Designing a minibinder against a Collembola globin

The target is a globin from Collembola.

Target sequence: MSLTAEEKTAVQDTWGVVAKDLKGNSIKVFLHFFTMFPEYQKLFRGFADTPMDQLPENRRFKAHAFTVVSAINGLIDNLDDPEMLCELLVKTGQNHAKRSIKIGDFKNLNDCLMDLFSKIFGEAWTPVAKSGWSKVFSVVLEKVAEGLKLNE

Starting binder: SEKSREFVSFVYDAFLVLKEMFKAGNQKIAVQLLKYALEVLEEIDEVDKQDLNSIEDRLSVLENIAKKTNDKEALKLIRKVMAAVEKFRQ

Modelled complex:
Amino acid sequence: MSLTAEEKTAVQDTWGVVAKDLKGNSIKVFLHFFTMFPEYQKLFRGFADTPMDQLPENRRFKAHAFTVVSAINGLIDNLDDPEMLCELLVKTGQNHAKRSIKIGDFKNLNDCLMDLFSKIFGEAWTPVAKSGWSKVFSVVLEKVAEGLKLNE
Amino acid sequence: SEKSREFVSFVYDAFLVLKEMFKAGNQKIAVQLLKYALEVLEEIDEVDKQDLNSIEDRLSVLENIAKKTNDKEALKLIRKVMAAVEKFRQ
């Protein structure tokens, strides 16, 4: 991963804000995701038809949202270990290939996160922070795509 | 069944994250993931035998990791999940 020291610090600092309330922020991420891309809610049989105002209390929604955001936390905690980070991302792709998930779906989630970050970080959403997160998401997409291809 | 496939899919994703949290020493996140797993298990009526074997294998790996890191709270929760999963064999 080709992050500069400044980009790495900016990514870690902005993520640190999210990590202060990982449970609550995981719910906000997925409410935003379903607002931007309503079709994705139907892929989750446990809450496919649950109204948006009831999702924060749905057990399966909370568990799924927290699992995904915790995975992102693990990636940010391991920016210095590119081999382990890449292995995790490839395995993530392999797991999702079995569920008819495509690379474009991960891109839409990444776009959702970038949009949300632009709205919640205020002055901390600097050009350096944006560049750092863009590079992180580019590696995520590359390695997830590799994992999706392994199940072809 | 589709109910057991949904749970197994959650287990696969959660297992990868739990291993990462144990490696990083992030006990707070690991404990919360295990608490959510227990909540999801309350909604599951049945699990196919092959899925049950796969879930128990993964839980055994997590138990060994928790023993090596001496994480008493996580170990207690992993064992609660193992016990809850065992009930599907009755």

None of these binders has been made or tested, so all structures and binding effects here are computed predictions.

The first mutant changes I to V at binder position 44, a loop residue that only grazes the target's R60. Once this change is made, the predicted interaction is severely undermined, and the starting design remains the incumbent. No reliable bound arrangement emerges. So faint a contact doesn't explain that, though I44 may support the binder's own fold.

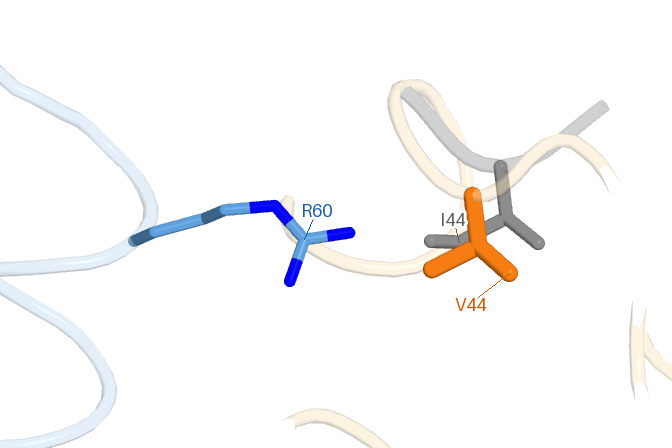
I to V at position 44 beside target R60, with the old side chain gray, the new one orange and target residues blue. The close-ups each come from a single predicted structure, whose polar contacts are dashed; the text counts only contacts that most of the models share.

Next is L to Q at position 16, in the binder's first helix, where leucine rests against target K91. In silico, affinity declines relative to the incumbent. Q16 keeps that contact and hydrogen bonds to target T92 and N95, while binder E20 loses target M84. The new bonds probably don't repay the cost of burying a polar amide in place of leucine.

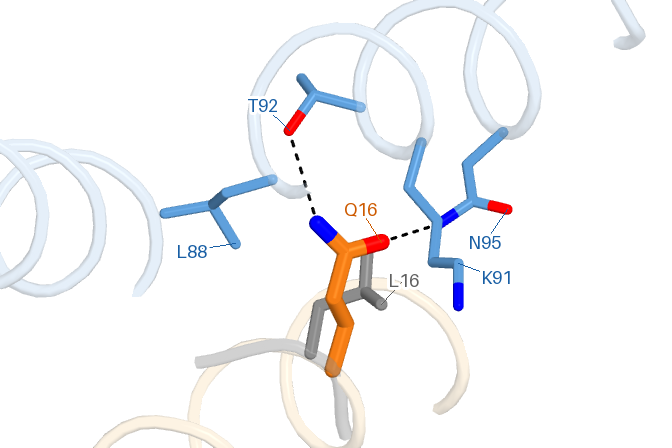
L to Q at position 16, with target L88, K91, T92 and N95.

Now take S to Y at position 9, a first-helix residue touching target R99. The predicted effect on binding is positive, and this mutant becomes the incumbent. Y9 meets the same arginine, although binder E20 loses target M84. The ring may offer arginine a broader surface to lie against in this setting.

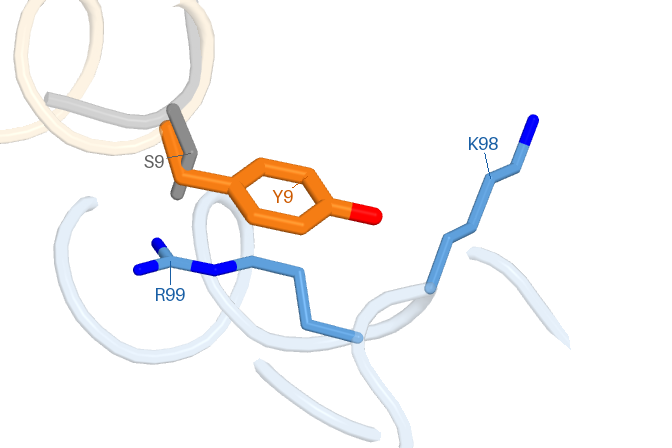
S to Y at position 9, with target K98 and R99.

On the same helix comes A to N at position 14, where alanine just brushes target T67. With this change, predicted affinity falls sharply, and the complex can't be modelled with confidence. There may be too little room here for a larger, polar side chain.

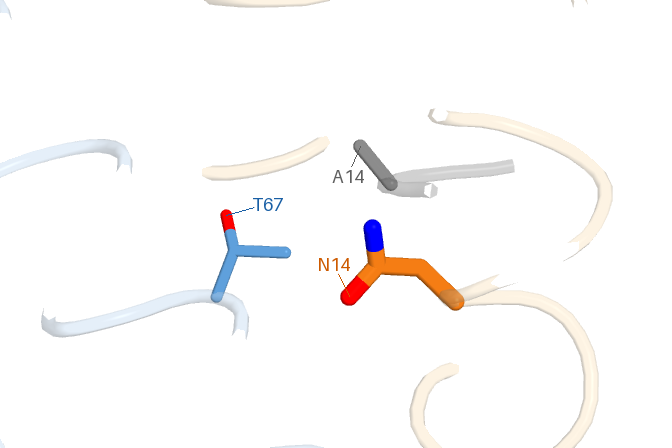
A to N at position 14, with target T67.

Then there is E to K at position 6. This first-helix glutamate touches target F44 and hydrogen bonds to the backbone of R45 and G46 in the same loop. Swap in lysine and the design ends up a far weaker predicted binder, with no dependable placement on the target. A carboxylate can accept hydrogen bonds from backbone amides, which lysine cannot, and a positive charge is probably unwelcome beside R45.

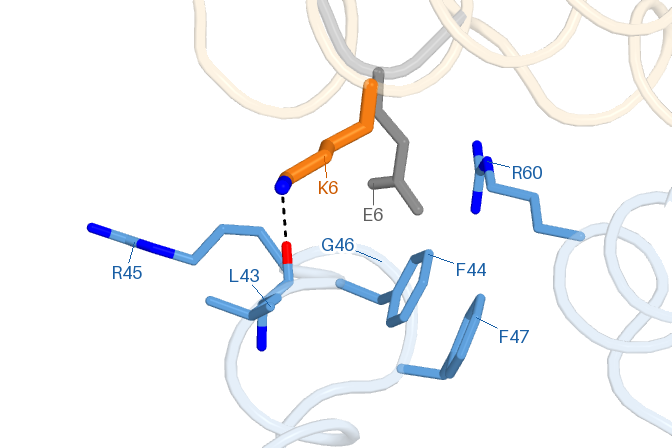
E to K at position 6, with target F44, R45, G46 and R60.

Farther along that helix is E to S at position 20, where glutamate hydrogen bonds to target N78 and leans on L88. Think of this as a predicted downgrade to binding. S20 still touches L88 but loses the N78 bond, while binder L16 picks up target T92. Serine may be too short to cover this patch well.

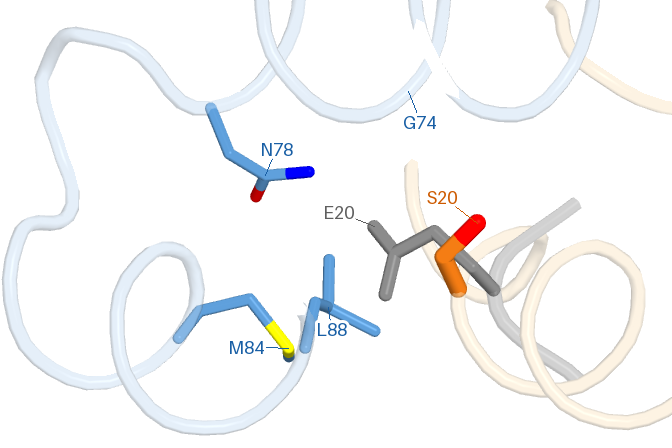
E to S at position 20, with target N78, M84 and L88.

On the second helix, Y to L at position 36 replaces a ring that contacts target K23, K62, A63 and F66. Once the change is made, the modelled interaction is about preserved, and the incumbent stays. L36 keeps K62, A63 and F66, though both it and binder Q32 lose target K23. Nonpolar coverage of the remaining patch seems sufficient.

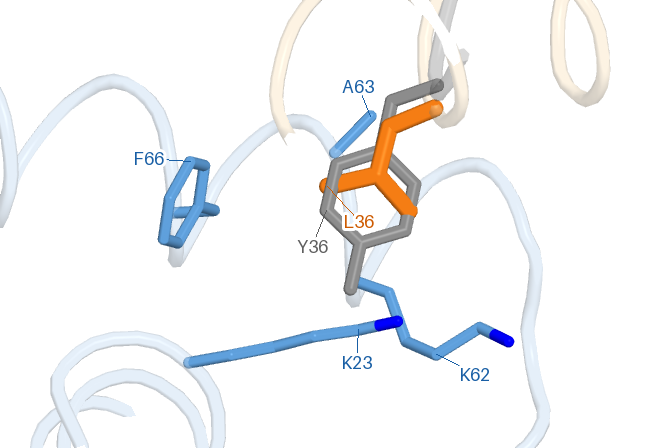
Y to L at position 36, with target K23, K62, A63 and F66.

The next mutant has L to Y at position 16, the leucine beside target K91. In silico, its affinity drops below the incumbent's. Y16 keeps K91 and hydrogen bonds to the backbone of target L88, but binder Y12 and E20 lose their bonds to target N95 and N78. The bulky ring may unsettle its neighbors. As with glutamine, extra hydrogen bonding here brings no net gain.

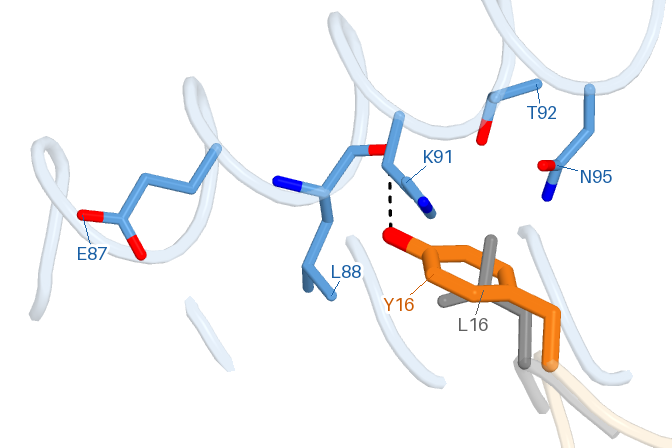
L to Y at position 16, with target L88, K91, T92 and N95.

Consider E to Q at position 20, the glutamate that contacts target N78 and L88. The predicted effect is positive, making this the new incumbent, with Y9 and Q20. Glutamine stays against L88 without the N78 bond, so the contacts don't explain the gain. Shedding a charge beside a nonpolar patch may help, provided the side chain keeps the length that serine lacks.

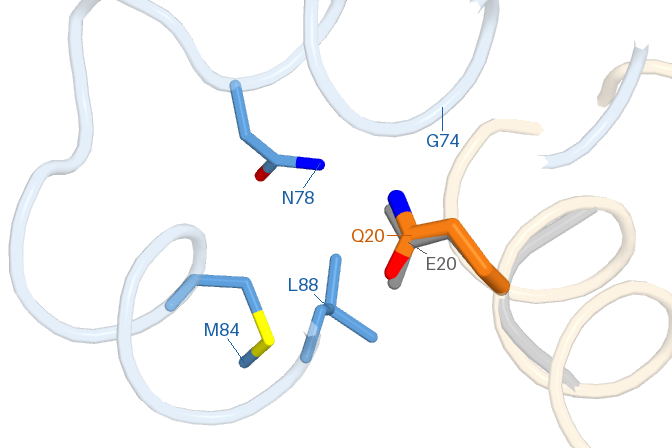
E to Q at position 20, with target N78, M84 and L88.

Next door is M to L at position 21, where methionine lightly touches target S70 and G74. With leucine, predicted affinity stays about where it was, and the change isn't kept. L21 has no consistent target contact, while binder Q20 gains target G74. The methionine's contacts apparently contribute little.

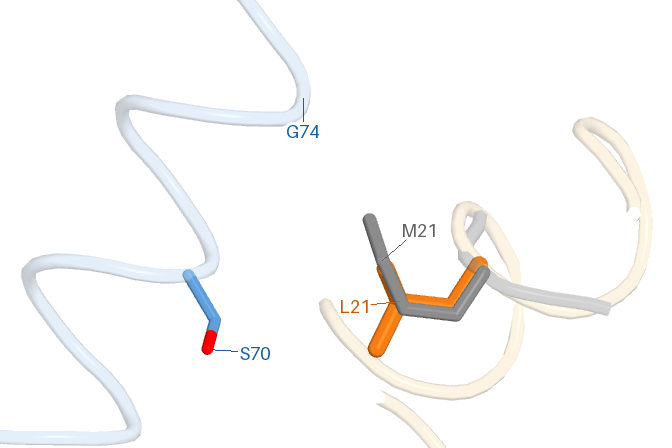
M to L at position 21, with target S70 and G74.

Also in the first helix is A to V at position 24, in marginal contact with target D77. Swap in valine and the mutant is expected to bind much like the incumbent, which stays. V24 only skims D77 too, suggesting a peripheral site where a little extra bulk hardly matters.

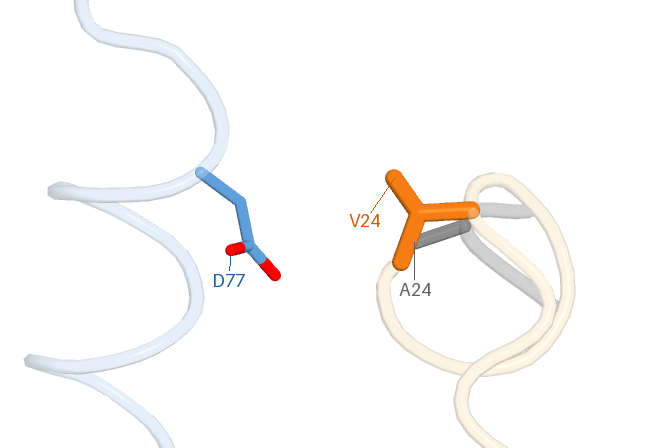
A to V at position 24, with target D77.

E to K at position 6 now goes into the incumbent carrying Y9 and Q20. Here E6 touches target R45, bonds to the R45 and G46 backbone, and forms a salt bridge with R60. Think of it as a major predicted downgrade. Again no convincing complex forms, plausibly because lysine removes those bonds and puts positive charge between arginines.

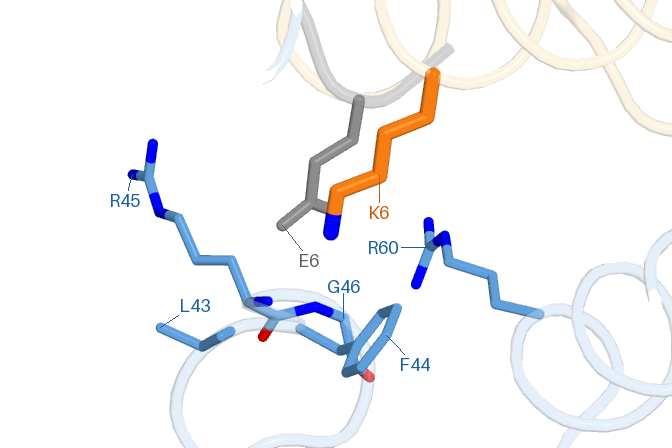
E to K at position 6, with target R45, G46 and R60.

The following mutant pairs E to K at position 6 with K to L at position 23. Binder E6 engages target R45, G46 and R60, while binder K23, in the first helix, lies against target M84. Once both changes are made, the predicted interaction is badly undermined, with no trustworthy binding geometry. K6 alone does as much, so this says little about L23.

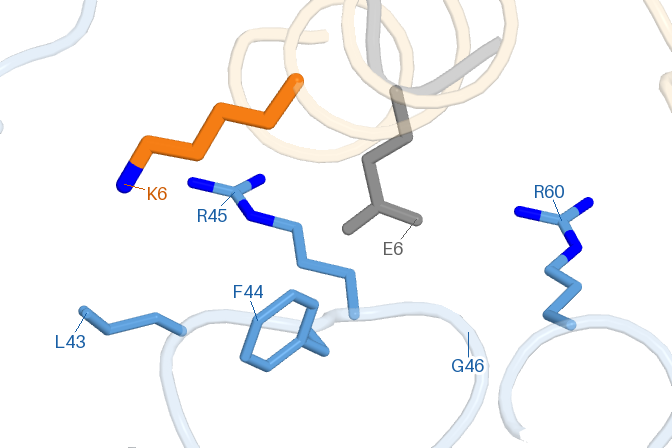
E to K at position 6, with the mutant laid onto the earlier design's pose near target R45, G46 and R60.

Another pair is E to N at position 2 and L to S at position 33. E2, in the first helix, forms a salt bridge with target R45, and L33, in the second, sits against target F66 and T67. In silico, affinity declines steeply. N2 and S33 keep only glancing contact with R45 and F66 respectively, and binder E6 loses its bond to the R45 backbone. Losing either the charge pair or the hydrophobic contact could hurt, and their shares can't be separated.

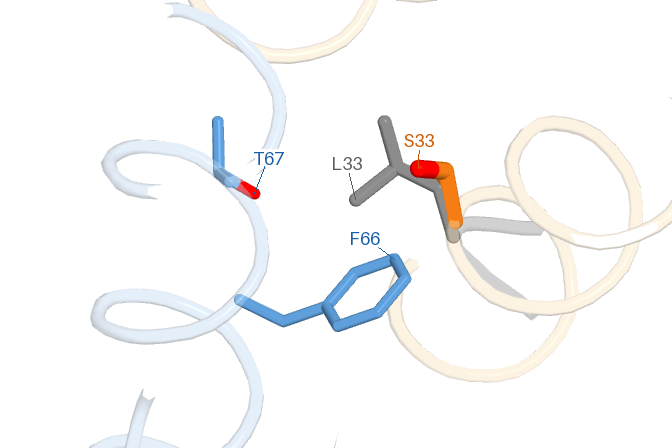
L to S at position 33, with target F66 and T67.

Then come K to E at position 3 and Y to E at position 12, both in the first helix. K3 touches target R60, and Y12 has a backbone hydrogen bond with target N95. The predicted effect is positive, and both changes join the incumbent. E3 forms a salt bridge with R60, while binder E6 loses its own. E12 pairs with target K98 and R99 in place of the N95 bond, and binder Y9 gains a backbone bond with R99. Matching the target's positive charges probably helps, though neither change can be credited alone.

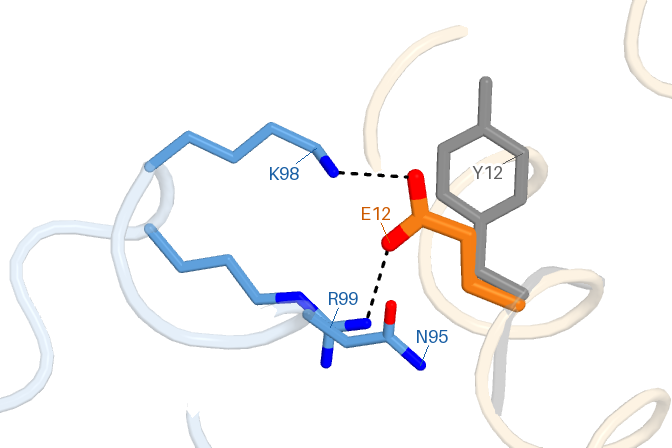
Y to E at position 12, with target N95, K98 and R99.

In the second helix, E to D at position 43 shortens an acid that forms salt bridges with target R59 and R60. With aspartate, predicted affinity holds roughly steady, so the incumbent stays. D43 still touches R59 but is bridged only to R60, with which it adds a backbone hydrogen bond. Binder L16 and V40 lose target T92 and R60 respectively. Either acid seems adequate here.

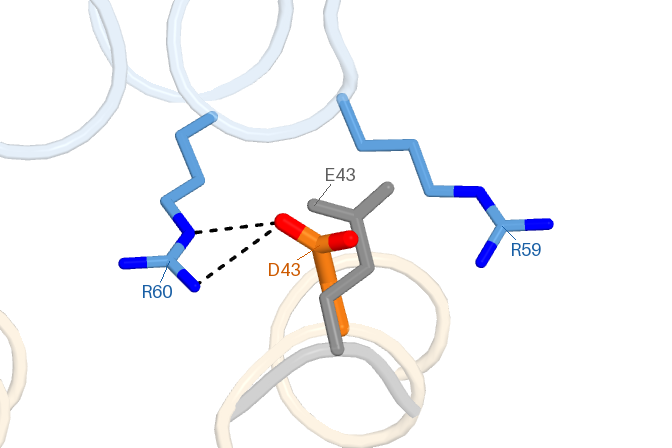
E to D at position 43, with target R59 and R60.

On that helix too is I to F at position 29, where isoleucine nestles against target L22, F66 and N73. Swap in phenylalanine and modelled binding is much like the incumbent's, so it isn't adopted. F29 keeps L22 and F66 but loses N73. Binder K23 gains a salt bridge to target D81 and binder N26 a hydrogen bond to D77, while binder E3 and E6 lose some contact with target R60, F44 and G46. Gains and losses may cancel.

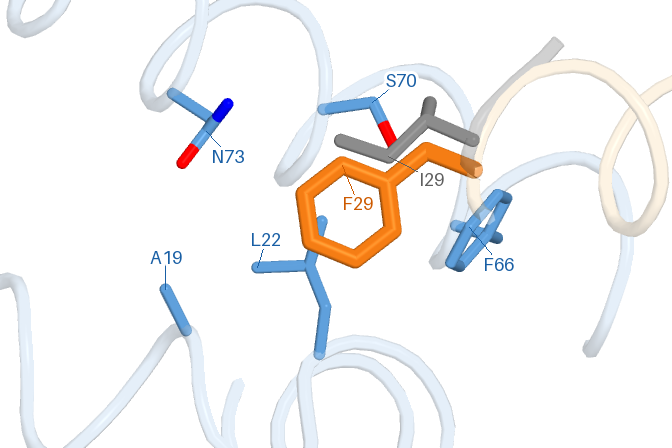
I to F at position 29, with target L22, F66 and N73.

Now take Y to S at position 9, restoring the starting residue where tyrosine lies against target R99 and has a backbone bond with it. Think of this as a neutral change for predicted binding, and Y9 stays. S9 keeps both interactions and adds another hydrogen bond to R99, with small contact shifts elsewhere. Tyrosine's earlier advantage seems to depend on context, perhaps fading once binder E12 also holds R99.

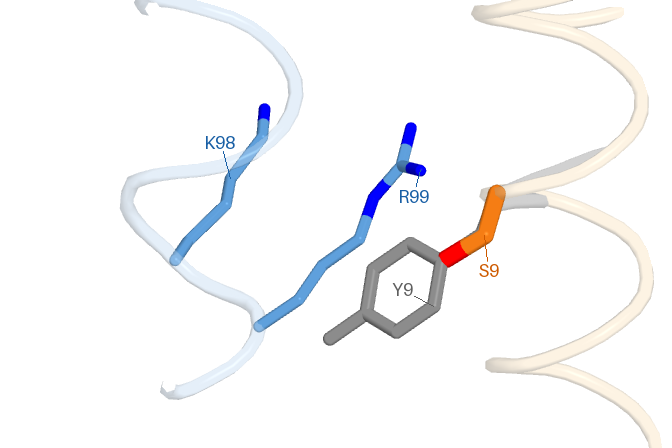
Y to S at position 9, with target K98 and R99.

The best design overall carries K to E at position 3, S to Y at position 9, Y to E at position 12 and E to Q at position 20. It is predicted to bind far better than the starting design, through a confidently modelled interface.

Final binder: SEESREFVYFVEDAFLVLKQMFKAGNQKIAVQLLKYALEVLEEIDEVDKQDLNSIEDRLSVLENIAKKTNDKEALKLIRKVMAAVEKFRQ

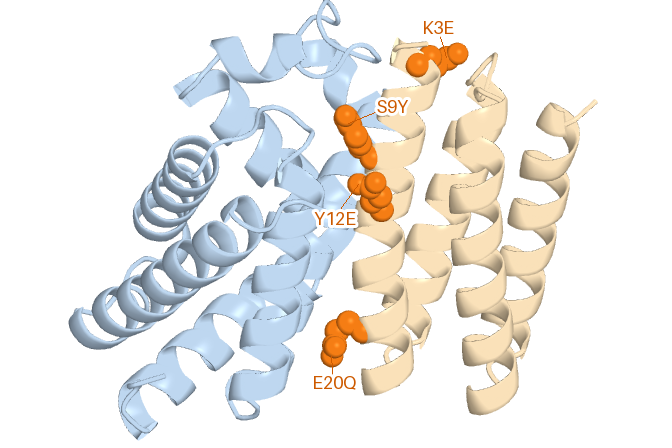
The final complex, with the target pale blue, the binder pale orange and side chains that differ from the start as orange spheres.

The predictions favor a binder that meets this globin's basic residues with acids. Binder E6, at the backbone of target R45 and G46, has the clearest support. Binder E2 pairs with target R45, E3, E42 and E43 with the R59 and R60 patch, and E12 and D13 with the K98 and R99 loop, though most of these weren't changed individually. Aspartate also serves at position 43, and serine matches tyrosine at position 9 in the final background.

Between the charged sites, the models favor nonpolar coverage. Binder I29, L33 and Y36 surround target F66, with phenylalanine tolerated at 29 and leucine at 36. Binder F10 and V17 cover target A63, S70 and A71, but were never varied. Near target L88 and K91, leucine is preferred at binder position 16 and a long, neutral glutamine at 20.

The predictions argue against lysine at binder position 6, asparagine at 14, valine at 44, serine at 20, and asparagine at 2 combined with serine at 33. They also discourage trading L16 for glutamine or tyrosine, despite the hydrogen bonds those add.